# Mutating a minibinder against a Comamonas chemotaxis protein

The target is a methyl-accepting chemotaxis protein from Comamonas.

Target sequence: MEEVSALVQTMYQSSQQMGQIIATIESIAFQTNILALNASVEAARAGEQGRGFAVVAGEVRALAQRSAQAAGEIRQLIATTSGQIEQSARHMQQASQTIQQVVASVTDVSQLLQDVTTAADAQSQGIAQVNDALHDLDTVTQDNAQLAEVSAQSAHHMDAHAGILRRTLDICRL

Starting binder sequence: HSLSPESLKKVEKYVKILEDSYSSDEVMQYLILAVLEGELTPEEAFNVLMQIFEKRYLKKKKNNQ

Predicted complex (target, then binder):
């Protein structure tokens, strides 16, 4: 953007310099026109002997007038070009502002992606903790199954023992 | 009006360069540039123009006779 702004500045300065040059050219054409007019007057004062000189002075005057008209047309073109340079500068400034907004938006997206990464890491740690808890629960479930088996065996032994005790008491009756 | 001997030499130089090879518009363009660059005064450039156009006028007059 800085290089483009410098180019537009250079173009504007060149346009202004051309305007100054063309104004000087217009002035030279006008001076030639006046000199030719004066030559025509001098030719008229010479009468018959000045007739050829008068024709030549008229032709030079016509040429000076065409040159002034051409310079004026170039001056108009330079003015139009200067306006186009200014419009281009305004469009470039607007584009620069839009690009700055795009850069800011990209920066925001980059930060959001970083936040998402951080949240994903926290979720991964939480999933690991859930997995650990599931392993602990599995262990407790296995321990409970073992305890239930041991308890069932103990109840079986006590029932058998009560039966033996009852039979012993029956023998003693006596 | 009379030009200095130095101005007359300049005028003769430019007349010789421009007299046969260039259109009237091209001659004017060349002389405007010469004045802009400071090589000729407006009066010197005018004299060059007058001499070139006079030579062309006389040439045309001979051809018509």
């Amino acid at each position: 953007m800085e290089e483009v702004s410098a180019l537009v500045q250079t173009m504007y300065q060149s346009s202004q310099q051309m305007g100054q040059i063309i104004a000087t050219i217009e002035s030279i054409a006008f001076q030639t026109n006046i000199l030719a007019l004066n030559a025509s007057v001098e030719a008229a004062r010479a009468g018959e002997q000045g007739r050829g000189f008068a024709v030549v002075a008229g032709e030079v005057r016509a040429l000076a007038q065409r040159s002034a008209q051409a310079a004026g047309e170039i001056r108009q073109l330079i003015a139009t070009t200067s306006g186009q340079i200014e419009q281009s500068a305004r469009h470039m400034q607007q584009a620069s502002q839009t690009i700055q907004q795009v850069v800011a938006s990209v920066t925001d997206v980059s930060q959001l992606l970083q936040d998402v990464t951080t949240a994903a890491d926290a979720q991964s740690q939480g999933i690991a903790q859930v997995n650990d808890a599931l392993h602990d629960l599995d262990t407790v479930t296995q321990d409970n199954a073992q305890l239930a088996e041991v308890s069932a065996q103990s109840a079986h032994h006590m029932d058998a023992h009560a039966g033996i005790l009852r039979r012993t008491l029956d023998i003693c009756r006596l | 009006h009379s030009l200095s001997p130095e101005s007359l030499k300049k005028v003769e130089k430019y007349v010789k360069i421009l007299e046969d090879s260039y259109s009237s518009d091209e001659v004017m363009q060349y002389l405007i540039l010469a004045v802009l660059e400071g090589e000729l005064t407006p009066e010197e450039a005018f004299n060059v123009l007058m001499q070139i156009f006079e030579k062309r006028y006389l040439k045309k007059k001979k051809n018509n006779q």

All structures and binding effects described here are computed predictions that only experiments could confirm.

## L36V+M50R

This mutant is expected to reduce affinity sharply relative to the starting design, which remains the running best. Binder Leu36, on helix 2, originally rests against target Thr24 and Ile28, while Met50, on helix 3, lies among target Phe53, Val56, Ala57 and Val60. The mutant cannot be placed reliably on the target. Valine shortens one hydrophobic side chain and arginine brings charge to an apolar patch, so either could be responsible.

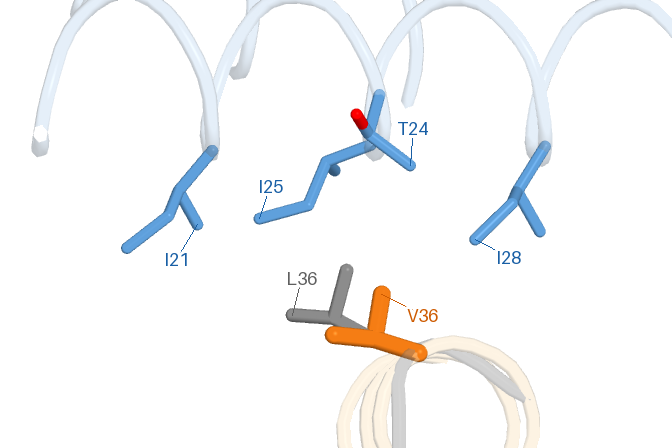
L36V, overlaid on the earlier pose near target Ile21, Thr24, Ile25 and Ile28, with the old side chain gray, the new one orange and target residues blue. Dashes in these pictures mark polar contacts in a single prediction; the text counts only contacts that most of the models share.

## D25A+F46V

A large loss of affinity is expected from this pair. Before mutation, binder Asp25 forms a salt bridge with target Arg66, and the Phe46 ring meets target Leu35, Ala36, Ala39 and Val60. Alanine cannot pair with a charge, and valine covers far less surface than a ring. With no dependable model of the complex, the two effects cannot be separated.

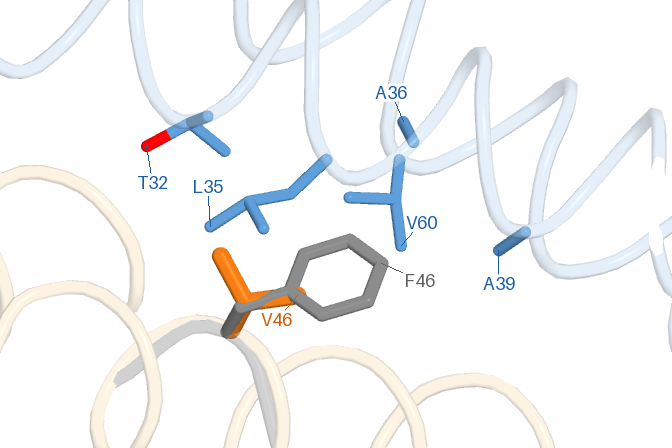
F46V, overlaid on the earlier pose beside target Leu35, Ala36, Ala39 and Val60.

## D25E

On its own, D25E is expected to reduce affinity. Glutamate keeps the negative charge that binder Asp25 offers target Arg66 but carries it one methylene farther out. The mutant's binding mode is uncertain, so a poorer salt bridge geometry in this background is only a possible explanation.

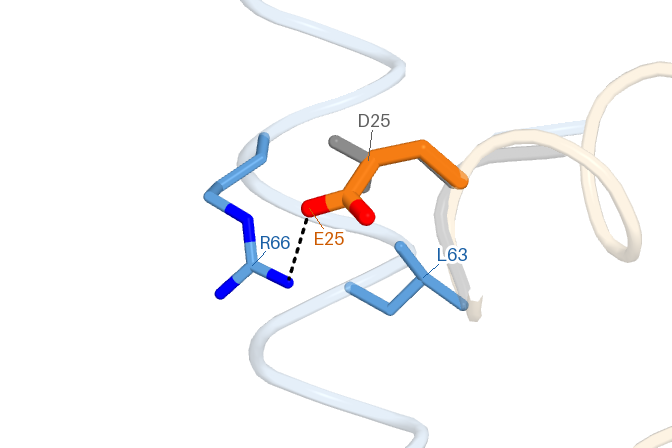
D25E near target Leu63 and Arg66.

## M50W

Tryptophan at binder position 50 is expected to reduce affinity greatly. Methionine's slender, flexible chain fits among target Phe53, Val56, Ala57 and Val60, whereas the rigid indole yields no convincing complex. Both residues are hydrophobic, which suggests that size and shape also matter here.

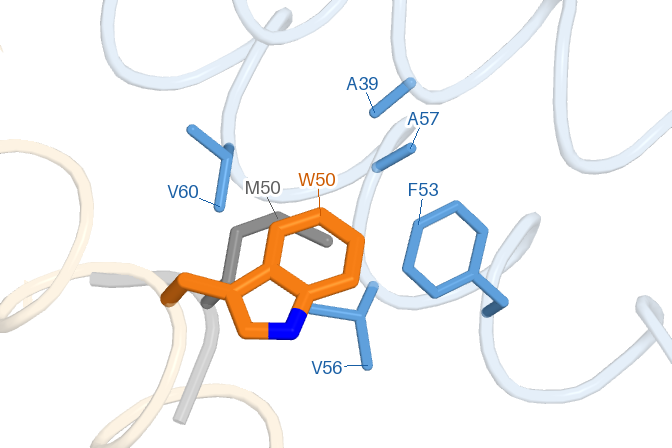
M50W among target Ala39, Phe53, Val56, Ala57 and Val60.

## L36S+L49Q

Together these mutations are expected to reduce affinity severely. Binder Leu36 normally covers target Thr24 and Ile28, and Leu49 touches target Val60. Both replacements are polar, and the mutant has no well-defined position on the target. Lost hydrophobic contact at either site is a plausible cause.

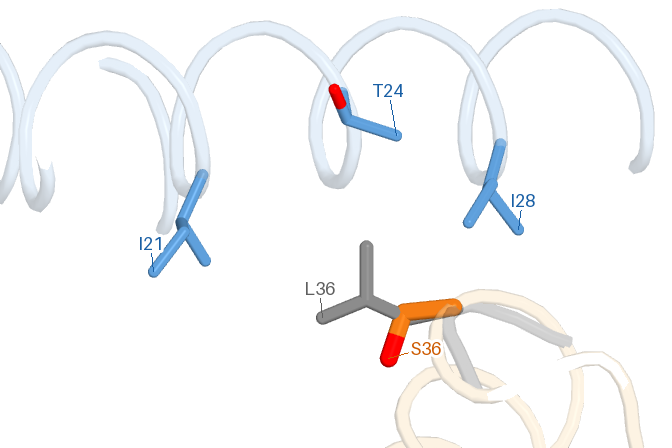
L36S, overlaid on the earlier pose near target Ile21, Thr24 and Ile28.

## I32S+M50L

The expected result is a steep reduction in affinity. Binder Ile32 nestles against target Ile25 and Ile28, which a small, polar serine would cover poorly. Leucine keeps binder position 50 apolar but presents a branched shape to the patch around target Val56 and Val60. No trustworthy pose emerges to show which change matters more.

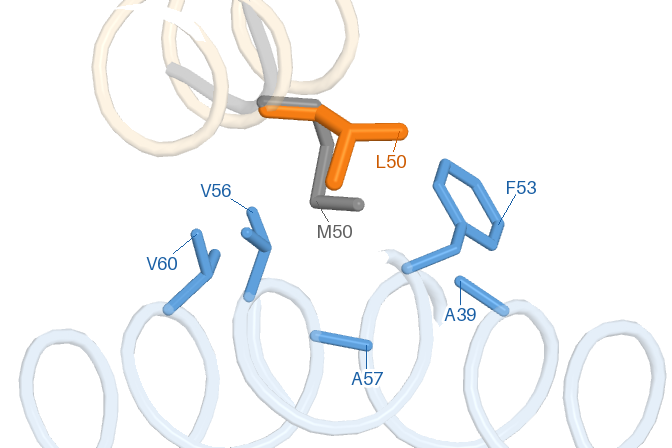
M50L, overlaid on the earlier pose near target Phe53, Val56, Ala57 and Val60.

## M28W+F53Y

This mutant is expected to enhance affinity and becomes the running best. Binder Trp28, on helix 2, keeps methionine's contacts with target Thr32, Leu63 and Ser67 and adds a hydrogen bond to Ser67. An indole suits such a mixed surface because it combines a broad apolar face with an NH donor.

On helix 3, binder Tyr53 still meets target Glu59 and Val60 but loses phenylalanine's contact with Leu63. The new hydrogen bond may contribute to the gain, although neither mutation is tested alone.

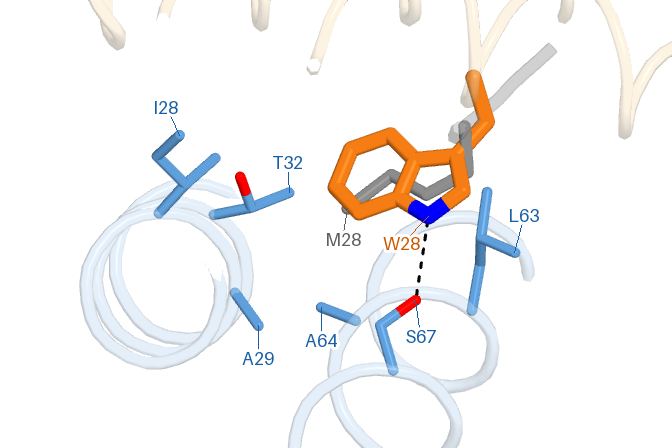
M28W beside target Ala29, Thr32, Leu63 and Ser67.

## Q29W+K60R

Added to M28W+F53Y, this pair is expected to enhance affinity further, and all four mutations carry forward. Neither Gln29 nor Lys60 of the binder has a persistent target contact. Trp29 now grazes target Ile25, and Arg60 forms a salt bridge with target Glu59. Arginine's longer reach and broad guanidinium group may allow a pairing that lysine misses, but the benefit cannot be assigned to either mutation.

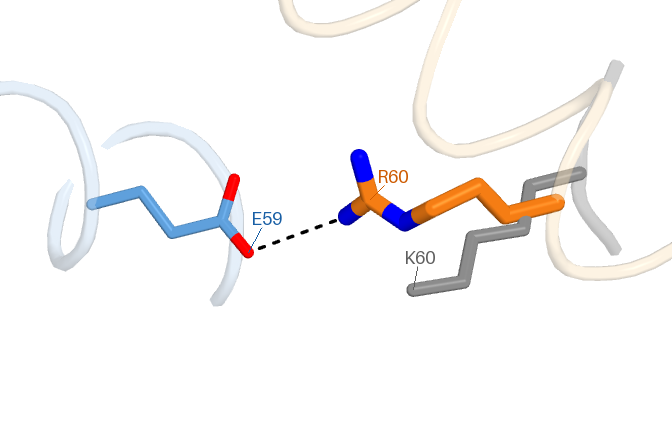
K60R beside target Glu59.

## E54G

Affinity is expected to stay about the same with E54G, so the running best keeps its glutamate. Binder Glu54 leans on target Val56, while glycine only brushes it. A charged side chain is an indifferent partner for valine, and this contact appears to contribute little.

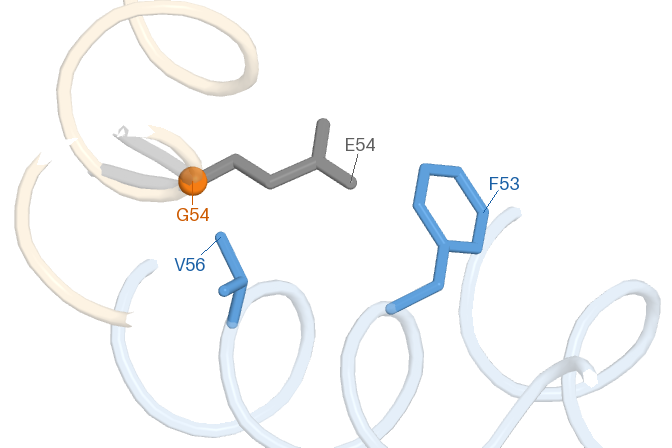
E54G near target Phe53 and Val56.

## W28F+F46M

These mutations are expected to reduce affinity substantially. In the running best, binder Trp28 contacts target Thr32, Leu63, Ala64 and Ser67, and phenylalanine cannot supply its hydrogen bond to Ser67. Methionine at binder position 46 replaces the flat ring beside target Leu35 and Val60 with a flexible chain. The complex is no longer modelled reliably, and either loss could explain that.

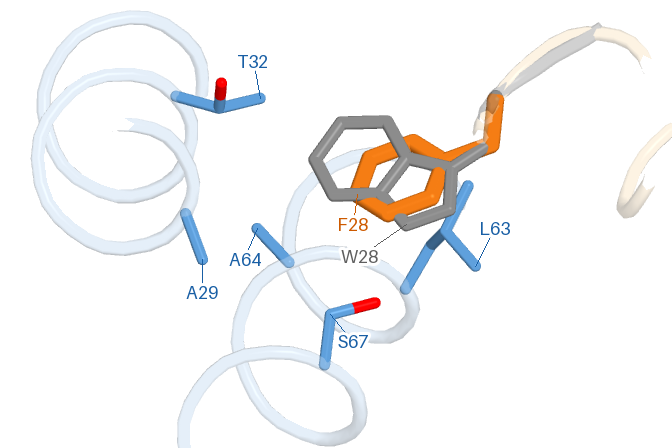
W28F, overlaid on the earlier pose near target Thr32, Leu63, Ala64 and Ser67.

## F46W+L49R

A major drop in affinity is expected for this mutant. Binder Phe46 and Leu49 lie about a helical turn apart, and both touch target Val60. Tryptophan may crowd this region, while arginine introduces charge beside an apolar side chain. Both explanations remain tentative because the mutant finds no clear binding mode.

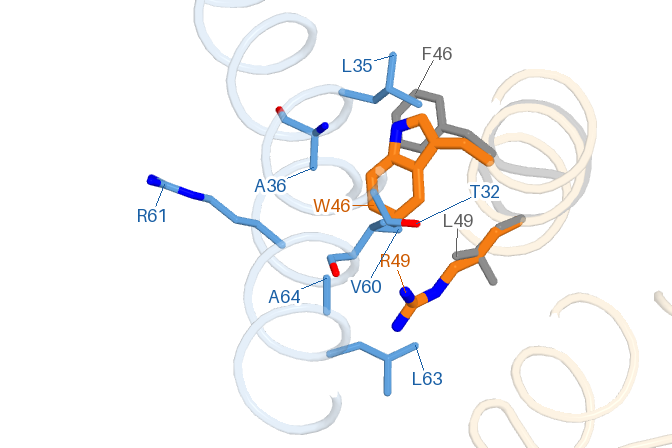
F46W+L49R, overlaid on the earlier pose near target Leu35, Ala36, Val60 and Leu63.

## L49W

L49W alone is expected to reduce affinity drastically. The contact between binder Leu49 and target Val60 looks modest, yet enlarging the residue leaves no credible pose. The position probably needs a compact apolar side chain, whether to fit the target or to support the binder's own helices.

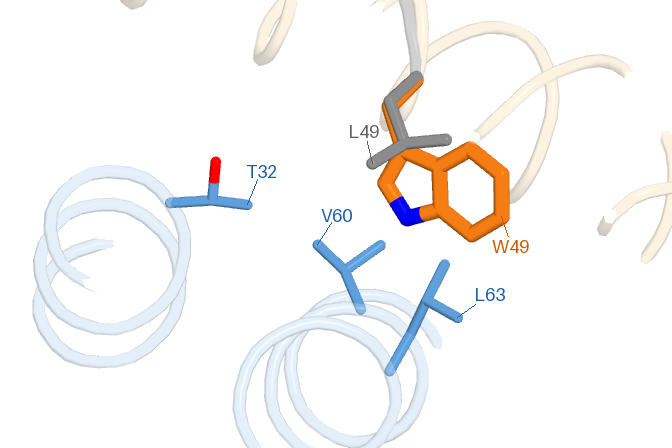
L49W near target Thr32, Val60 and Leu63.

## W28V+F46Y

This combination is expected to reduce affinity by a wide margin. Valine at binder position 28 lacks both the reach of tryptophan and its ability to hydrogen-bond with target Ser67. Tyrosine keeps the ring at binder position 46 but adds a hydroxyl near the apolar target residues Leu35, Ala36, Ala39 and Val60. The mutant's placement is uncertain, and the effect of the hydroxyl is not isolated.

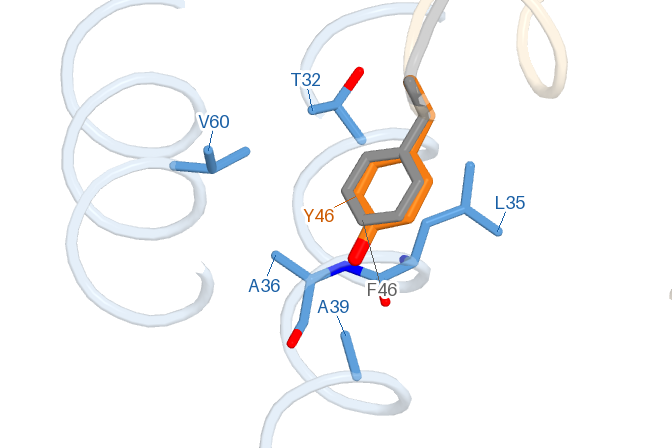
F46Y, overlaid on the earlier pose beside target Leu35, Ala36, Ala39 and Val60.

## F46N

With asparagine at binder position 46, affinity is expected to fall sharply. The side chains of target Leu35, Ala36, Ala39 and Val60 suit a phenyl ring and offer an amide no hydrogen-bonding partner. No reliable complex is obtained, and this single mutation points to Phe46 as an important position in its own right.

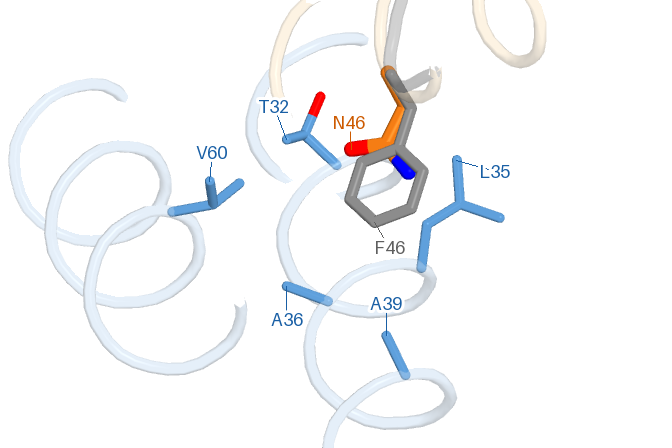
F46N, overlaid on the earlier pose among target Leu35, Ala36, Ala39 and Val60.

## P42V

P42V is expected to enhance affinity and joins the running best. Binder Pro42, early in helix 3, touches target Gln31, and valine does the same, so the contacts do not explain the gain. Valine may fit slightly differently, or the backbone NH it restores may alter the start of the helix.

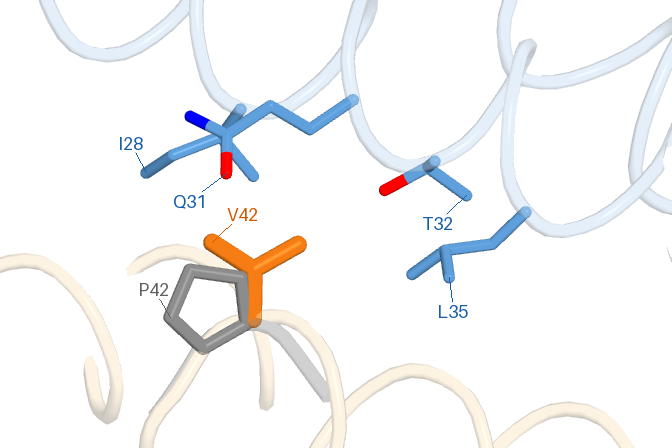
P42V near target Ile28, Gln31, Thr32 and Leu35.

## F46L

Leucine at binder position 46 is expected to reduce affinity heavily. It is apolar, like phenylalanine, but the mutant cannot be positioned with any certainty. Spanning target Leu35, Ala36, Ala39 and Val60 seems to require the size and flat shape of a phenyl ring as well as its hydrophobicity.

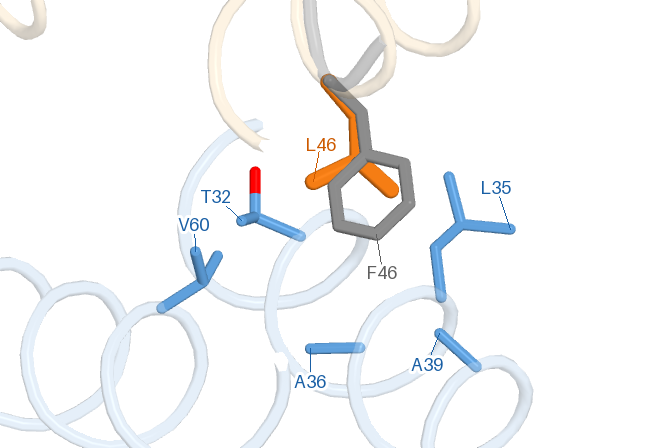
F46L among target Leu35, Ala36, Ala39 and Val60.

## M50Q+Y57W

Much lower affinity is expected from this pair. Glutamine resembles binder Met50 in length but brings a polar amide to target Phe53, Val56, Ala57 and Val60. Binder Tyr57 lies over target Gly52, Val55 and Val56, where glycine's lack of a side chain lets a ring approach closely, though a larger indole may not fit. Without a dependable pose, neither mutation can be singled out.

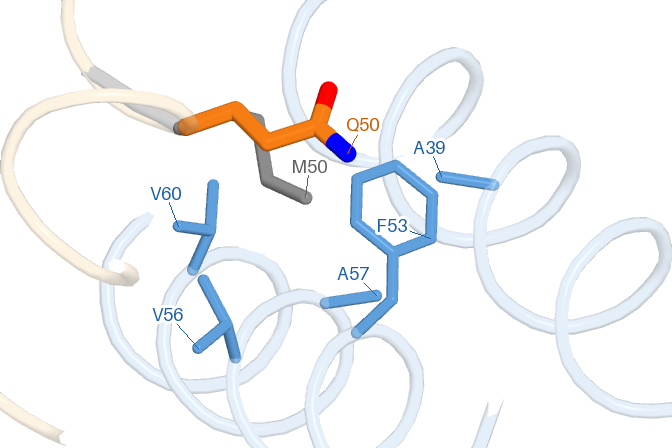
M50Q, overlaid on the earlier pose near target Phe53, Val56, Ala57 and Val60.

## W28M+Q51R

This mutant is expected to reduce affinity considerably. Back at binder position 28, methionine still touches target Leu63 and Ser67 but loses tryptophan's contacts with Ala29 and Thr32 and its hydrogen bond to Ser67. Binder position 51 has no lasting target contact as either glutamine or arginine.

Elsewhere, binder Asp25 regains a salt bridge with target Arg66 that the running best lacks, and binder Leu49 and Tyr53 reach target Leu63. These additions evidently do not compensate. Losing the indole is the likelier cause, although an indirect effect of Q51R cannot be excluded.

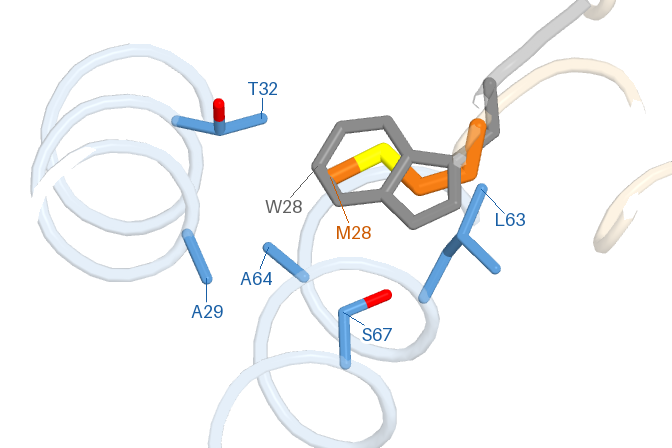
W28M near target Ala29, Thr32, Leu63 and Ser67.

## D25E+L33F

Essentially no change in affinity is expected, and the pair is not adopted. Neither binder position engages the target consistently before or after mutation, while binder Tyr53 trades its contact with target Glu59 for one with Leu63.

D25E is expected to reduce affinity in the starting design, where Asp25 pairs with target Arg66. That salt bridge is absent from the running best, which may explain the tolerance here, though L33F could also mask a cost.

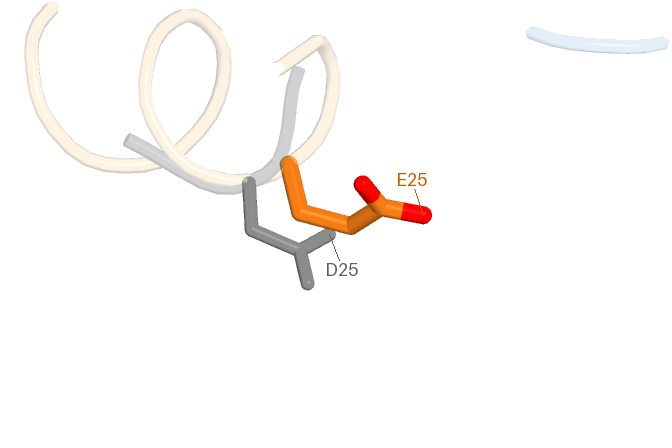
D25E, with no target residue close enough to be drawn.

## The final design

The best design overall carries M28W+Q29W+P42V+F53Y+K60R. It is expected to enhance affinity greatly over the starting design, and its interface is predicted with confidence.

Final binder sequence: HSLSPESLKKVEKYVKILEDSYSSDEVWWYLILAVLEGELTVEEAFNVLMQIYEKRYLKRKKNNQ

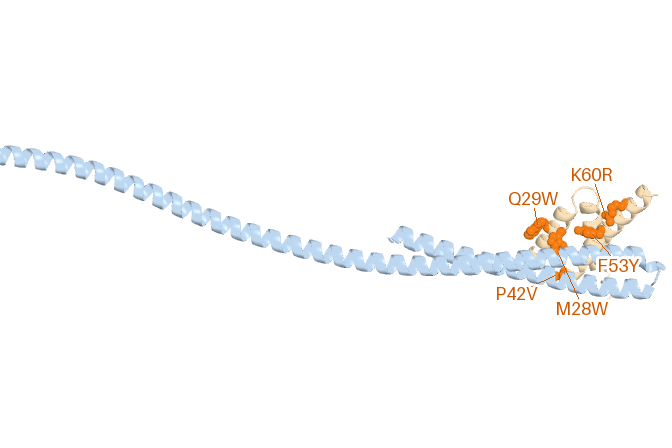
The final complex, with the target pale blue, the binder pale orange and the side chains that differ from the start shown as orange spheres.

## What this target wants from a binder

The predictions favor close-fitting hydrophobic side chains against the target's helices. On binder helix 3, they favor phenylalanine at position 46 for target Leu35, Ala36, Ala39 and Val60, leucine at 49 for Val60, and methionine at 50 for Phe53, Val56, Ala57 and Val60. Every mutant altering one of these positions is expected to reduce affinity greatly, with F46N, F46L, L49W and M50W giving the direct evidence.

On binder helix 2, tryptophan is favored at position 28, where it covers target Ala29, Thr32 and Leu63 and hydrogen-bonds to Ser67. Binder Trp29, Ile32, Val35 and Leu36 together cover target Thr24, Ile25 and Ile28. Support for these choices is less direct, since Val35 is never varied and the others change only in pairs.

Farther along the interface, the favored binder has Val42 against target Gln31, Tyr53 against Glu59 and Val60, Tyr57 over Gly52, Val55 and Val56, and Arg60 paired with Glu59. Of these, only Val42 is shown to help on its own. Binder Glu54 appears dispensable, as does the salt bridge from binder Asp25 in the later designs.

The predictions argue against polar or charged residues at the apolar contacts, against smaller side chains at binder positions 28 and 46, and against tryptophan at 49 or 50. They favor keeping this central fit intact while seeking hydrogen bonds and salt bridges around it.